Designing a minibinder for a GNAT family acetyltransferase

The target is a GNAT family acetyltransferase from Actinomycetes.

Target sequence: MTPTIRTERLLLEPYDHGDEETFVVLVGDEAVNRYVGDGALSEQDARALFLRVFPVYEENRFDVWAVREDGRHIGHAEIKPSKTIEGHELVYVLAEPAWGRGLGTELATAIVAYGFDTLGLDRVYATVHEDNAASLHTLGKIGFVHDRDMSNEDGHVTRVLVAHRDRAGEGTLPPRDRHHG

Starting minibinder: MRRYGYLSEDELEEVVAELIDEYGPEVARLVREIAEIFVRLRKYFYAEDPAEEARMLRLFVKEYIERLR

Every structure and binding outcome described here is predicted by computation, not measured.

1. Would L41R/E63D tighten or loosen the grip on the target? Loosen it sharply, the prediction says. In the starting design, our first baseline, Leu41 on helix 2 rests against target Asp45 and Ala48. Binder Glu63, on helix 3, hydrogen-bonds to target His17 and lies against Phe54 and Pro55. The variant cannot be placed reliably, so its contacts are unknown. Arginine may fit the leucine's site poorly, or aspartate may fall short of the histidine. The baseline stays.

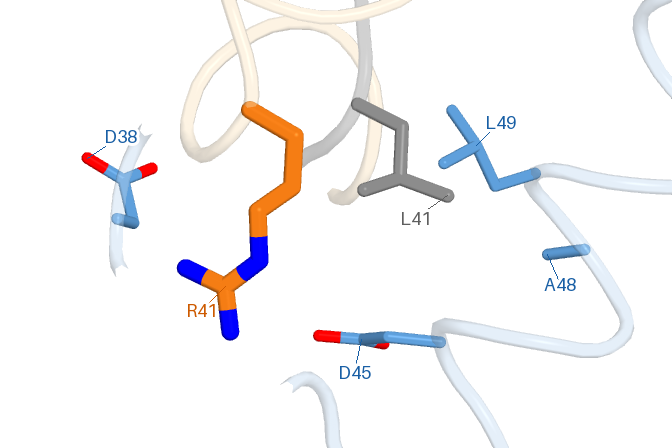
L41R near target Asp38, Asp45, Ala48 and Leu49, overlaid on the baseline pose, with the old side chain gray, the new one orange and target residues blue. Throughout, dashed lines are the polar contacts of just the one model drawn; some don't hold up in repeat predictions, and the text doesn't count them.

2. How would you describe the impact of Y46D/F60Y on binding? Negligible, most likely. At binder loop position 46, aspartate gives up the tyrosine's contacts with target Phe62 and Lys80 but keeps the backbone hydrogen bond to Arg61. On helix 3, Tyr60 touches target Leu51 and Arg52 as the phenylalanine does, adds Pro55 and hydrogen-bonds to the backbone of Ala48. Both mutations may be harmless, or a gain may offset a loss. Neither is kept.

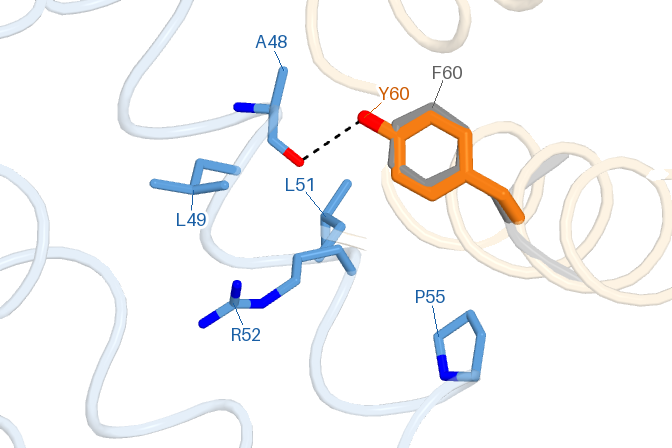
F60Y beside target Ala48, Leu49, Leu51, Arg52 and Pro55.

3. Does L41D/F60Y weaken or strengthen binding to the target? It is predicted to weaken it greatly, and no trustworthy pose emerges. Since F60Y is tolerated in step 2, suspicion falls on binder Asp41. It replaces a hydrophobic contact with target Ala48 and brings a negative charge toward target Asp45, which would plausibly repel it. The baseline is unchanged.

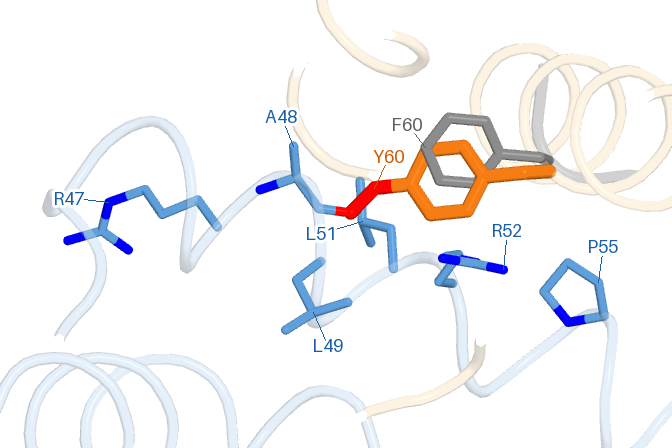
F60Y among target Arg47, Ala48, Leu49, Leu51, Arg52 and Pro55.

4. What does L41F/L59S do to the strength of the complex? It weakens the modelled complex a great deal. Binder Phe41 still meets target Asp45 but touches Leu49 instead of Ala48. On helix 3, Leu59 covers target Pro55, Glu58 and Glu59, whereas the small, polar serine reaches only Pro55. An awkward ring at 41, lost hydrophobic cover at 59, or both could be responsible. The pair is dropped.

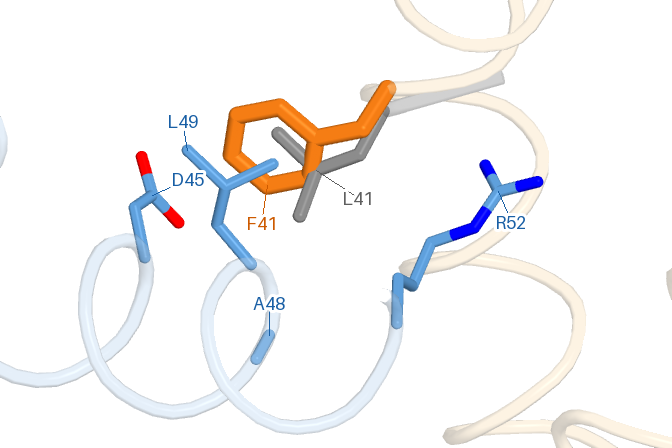
L41F beside target Asp45, Ala48, Leu49 and Arg52.

5. Would E52Q/K62R tighten or loosen the grip on the target? Tighten it, according to the prediction. Both positions are on binder helix 3. Gln52 trades the glutamate's salt bridge with target Arg61 for a hydrogen bond to target Glu59, while staying against Arg61. A neutral amide may suit a spot between opposite charges. Binder Lys62 has no lasting contact, but Arg62 forms a salt bridge with target Glu58. Either mutation could supply the gain, and both enter the baseline.

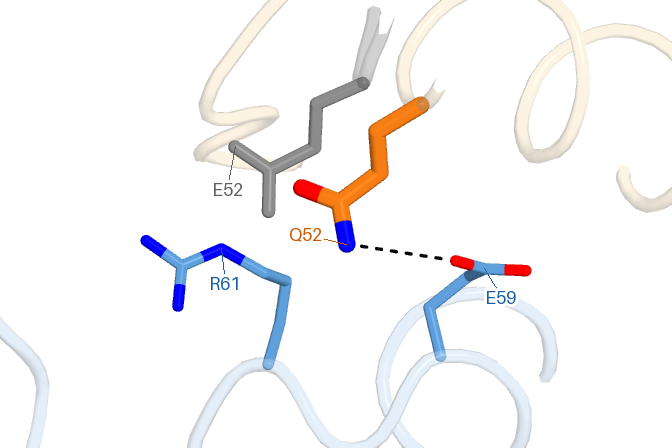
E52Q beside target Glu59 and Arg61.

6. How would you describe the impact of D10S/M56F on binding? Positive, most likely. Binder position 10, on helix 1, makes no sustained contact as aspartate or serine. On helix 3, Phe56 meets the same target residues as the methionine: Pro55, Val56, Glu59 and Arg61. Its broad, rigid ring may fill that patch better, although an indirect effect of Ser10 cannot be excluded. Binder Glu63 regains a contact with target Pro55 lost in step 5, while binder Tyr46 loses its hydrogen bond to target Lys80. This variant becomes the baseline.

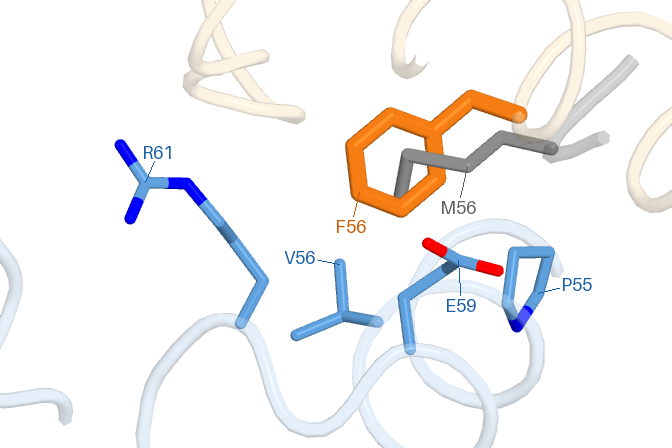
M56F against target Pro55, Val56, Glu59 and Arg61.

7. Does F56M/Y64V weaken or strengthen binding to the target? It weakens predicted binding severely, leaving no dependable pose. Restoring Met56 may undo the last gain, but earlier baselines dock with methionine there. That points toward binder position 64 on helix 3, where tyrosine leans on target Leu51. Valine is shorter and less comfortable in a helix, and may not preserve that contact. The baseline holds.

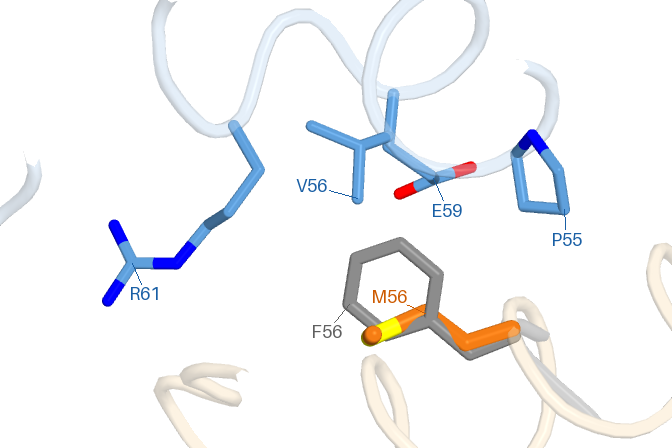
F56M, overlaid on the baseline pose, near target Pro55, Val56, Glu59 and Arg61.

8. What does R3P/Y4T do to the strength of the complex? Nothing notable, as modelled. Arg3 and Tyr4, in the binder's N-terminal loop, only graze target Lys83, and their replacements make no persistent contact. Such different side chains giving a similar result suggests that these positions contribute little. The mutations are not adopted.

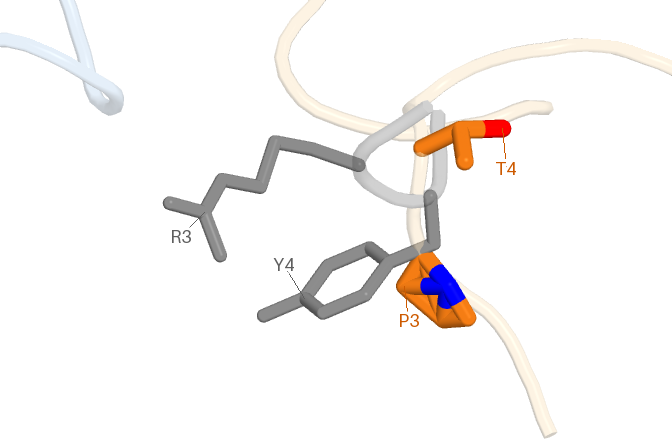
R3P/Y4T, with the old binder overlaid on the new pose and no target residue near enough to draw.

9. Would F60M/Y64W tighten or loosen the grip on the target? It is expected to loosen it considerably. Binder Met60 keeps target Ala48 and Arg52 but loses the phenylalanine's contact with Leu51. Binder Trp64 retains target Leu51 and spreads onto Ala48, which binder Leu41 no longer touches. Binder Gln52 also loses its hydrogen bonds to target Glu59 and Arg61. Moving the aromatic bulk along helix 3 may unseat it. The baseline stays.

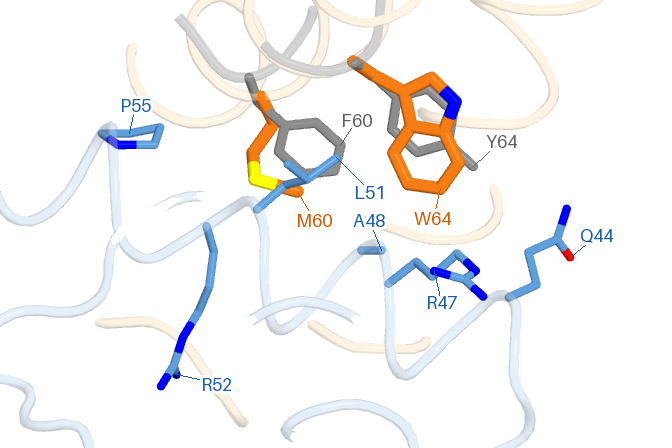
F60M/Y64W near target Gln44, Arg47, Ala48, Leu51, Arg52 and Pro55.

10. How would you describe the impact of I37M/E48R on binding? Negative, most likely. On binder helix 2, Met37 keeps the isoleucine's contact with target Gln44 and adds Ala48, but binder Arg40 loses its hydrogen bond to Gln44. In the binder loop, Glu48 has a backbone hydrogen bond to target Lys83. Arg48 lacks it and lies against target Arg61, where like charges could repel. Neither mutation goes forward.

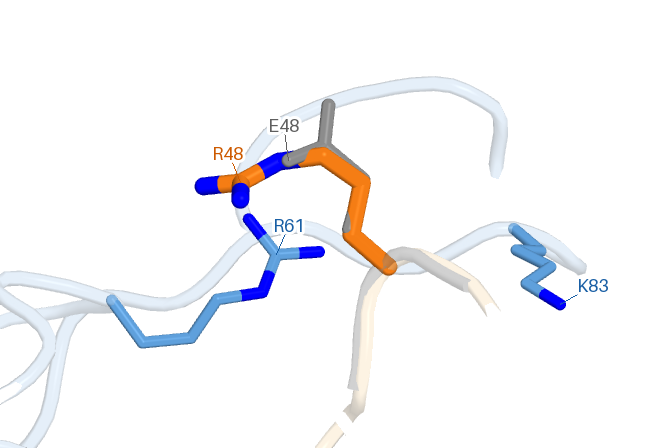
E48R near target Arg61 and Lys83.

11. Does E48D/Y64V weaken or strengthen binding to the target? The prediction is a steep weakening, with no credible placement of the binder. Asp48 keeps the charge of the binder's glutamate, though its effect on the bond to target Lys83 is unknown. Y64V accompanies the same result in step 7, so taking the tyrosine away from target Leu51 is the likelier cause. The baseline remains.

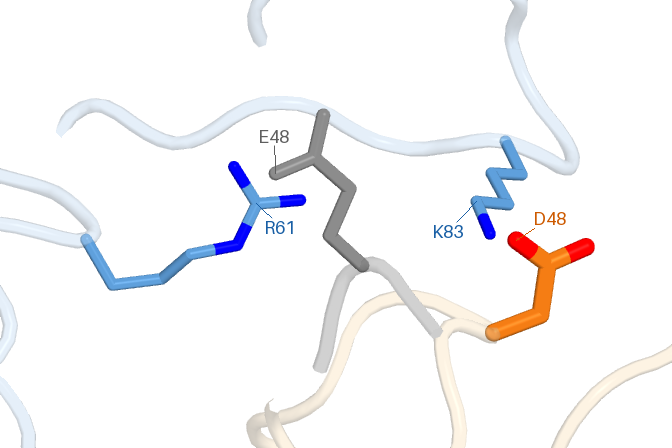
E48D, overlaid on the baseline pose, near target Arg61 and Lys83.

12. What does R3Q/Y64D do to the strength of the complex? It weakens the computed complex substantially. Binder Gln3 makes no lasting contact, and step 8 suggests that position matters little. Binder Asp64 only skims target Leu51, and a short, charged side chain is a poor partner for leucine. Farther away, binder Tyr46 shifts from target Phe62 and Lys80 to Pro81 and Ser82, and binder Arg40 loses its bond to target Gln44. The variant is set aside.

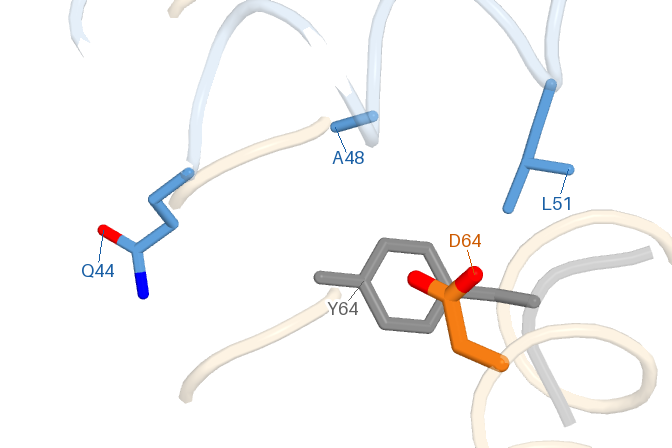
Y64D near target Gln44, Ala48 and Leu51.

13. Would R3K/I37S tighten or loosen the grip on the target? Loosen it markedly, by prediction. Binder Lys3 holds no contact, so the helix 2 mutation is the stronger suspect. Where Ile37 sits against target Gln44, serine just brushes Gln44 and Ala48, perhaps leaving that edge of the interface unsupported. Hydrogen bonds from binder Arg40, Glu48 and Gln52 to target Gln44, Lys83 and Arg61, respectively, disappear. A new one from binder Tyr6 to target Lys83 apparently cannot compensate. The baseline stands.

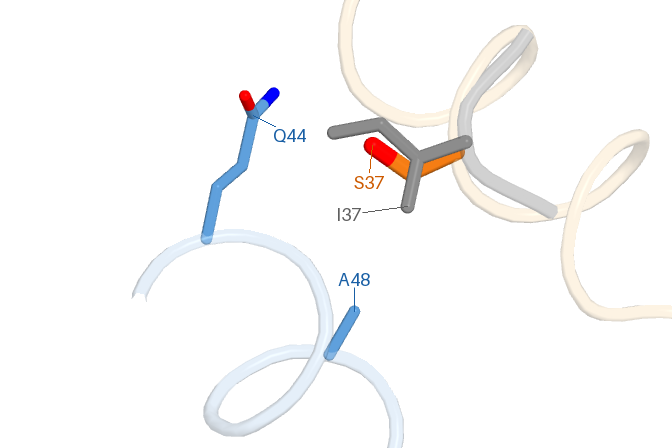
I37S near target Gln44 and Ala48.

14. How would you describe the impact of F56I/E63K on binding? Strongly negative, most likely. Binder Ile56 retains target Glu59 and Arg61 but loses Pro55 and Val56, the hydrophobic part of the patch that both phenylalanine and methionine reach. Binder Lys63 keeps target Phe54 but gives up Pro55 and the hydrogen bond to His17. Both mutations remove contacts, so their shares cannot be separated. Neither is retained.

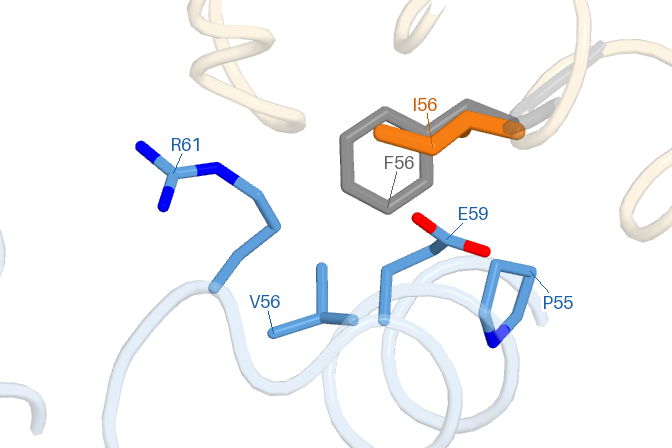
F56I near target Pro55, Val56, Glu59 and Arg61.

15. Does R55W/F60A weaken or strengthen binding to the target? Predicted binding weakens drastically, and the pose is too uncertain to read. On binder helix 3, tryptophan cannot reproduce the salt bridge from Arg55 to target Glu59. Alanine removes the Phe60 ring that covers target Ala48, Leu51 and Arg52, probably leaving a gap. Either loss could be enough, and the baseline is unchanged.

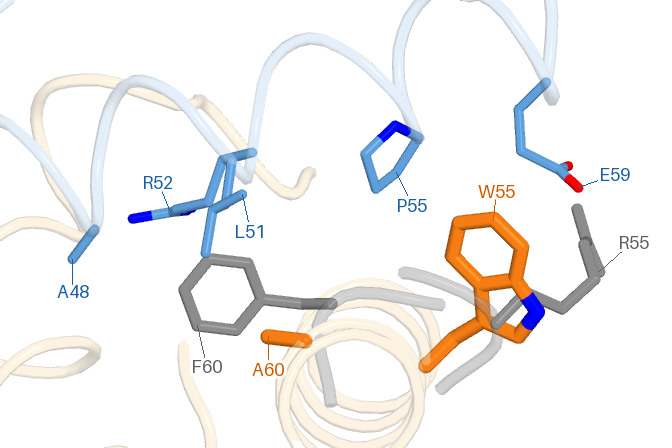
R55W/F60A near target Ala48, Leu51, Arg52, Pro55 and Glu59.

16. What does Q52E/R67A do to the strength of the complex? It weakens it in the prediction. Binder Glu52 recovers its salt bridge with target Arg61 but loses the hydrogen bond to Glu59. Near the end of helix 3, Ala67 still touches target Leu51 and removes a positive charge close to target Arg47, but forfeits the arginine's salt bridge with target Glu20. The lost interactions seem to outweigh the gains, and the baseline stays.

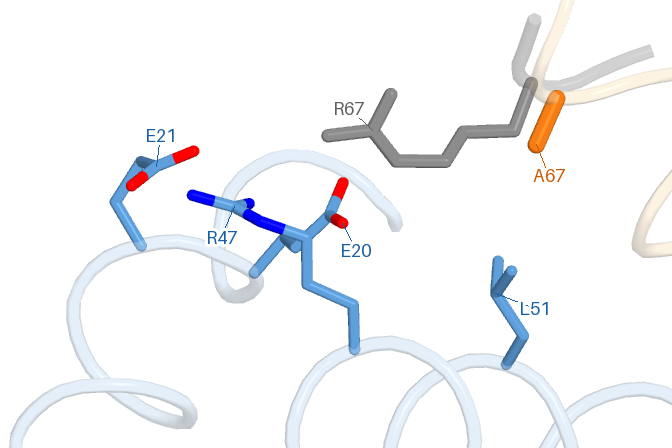
R67A near target Glu20, Glu21, Arg47 and Leu51.

The best design overall is the baseline from step 6, carrying D10S/E52Q/M56F/K62R. Its modelled interface is confident, and it is predicted to bind far better than the starting design.

Final minibinder: MRRYGYLSESELEEVVAELIDEYGPEVARLVREIAEIFVRLRKYFYAEDPAQEARFLRLFVREYIERLR

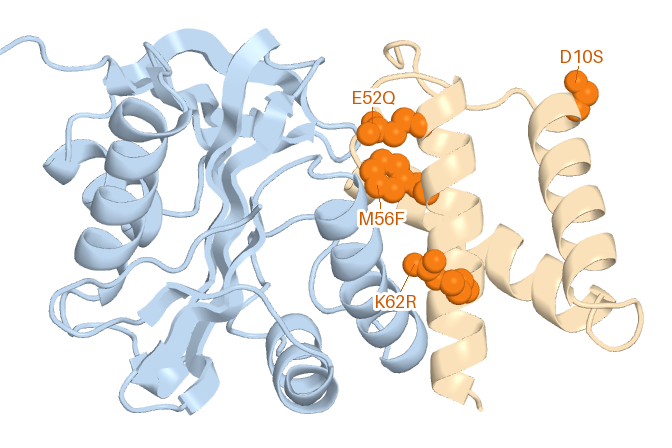
The final complex, with the target pale blue, the binder pale orange and the side chains that differ from the start as orange spheres.

What does this target want from a binder? The predictions favor hydrophobic cover over its helical surface from Gln44 to Val56. On the binder, that means Ile37 against target Gln44, Leu41 against Ala48, phenylalanine or perhaps tyrosine at 60 over Leu51 and Arg52, Tyr64 against Leu51, and Phe56 and Leu59 around Pro55.

Around that core, they favor matched polar partners: binder Arg55, Arg62 and Arg67 facing target Glu59, Glu58 and Glu20, respectively, binder Glu63 reaching target His17, and a neutral Gln52 bridging target Glu59 and Arg61. Binder positions 3 and 4 appear forgiving, and 46 may be too.

Because the mutations come in pairs, individual preferences remain inferences. The predictions argue against charge at binder position 41, a positive residue at 48, and small or short side chains at 37, 59, 60 and 64. Extra bulk is no sure remedy, since the variants with Phe41 and Trp64 also fare much worse.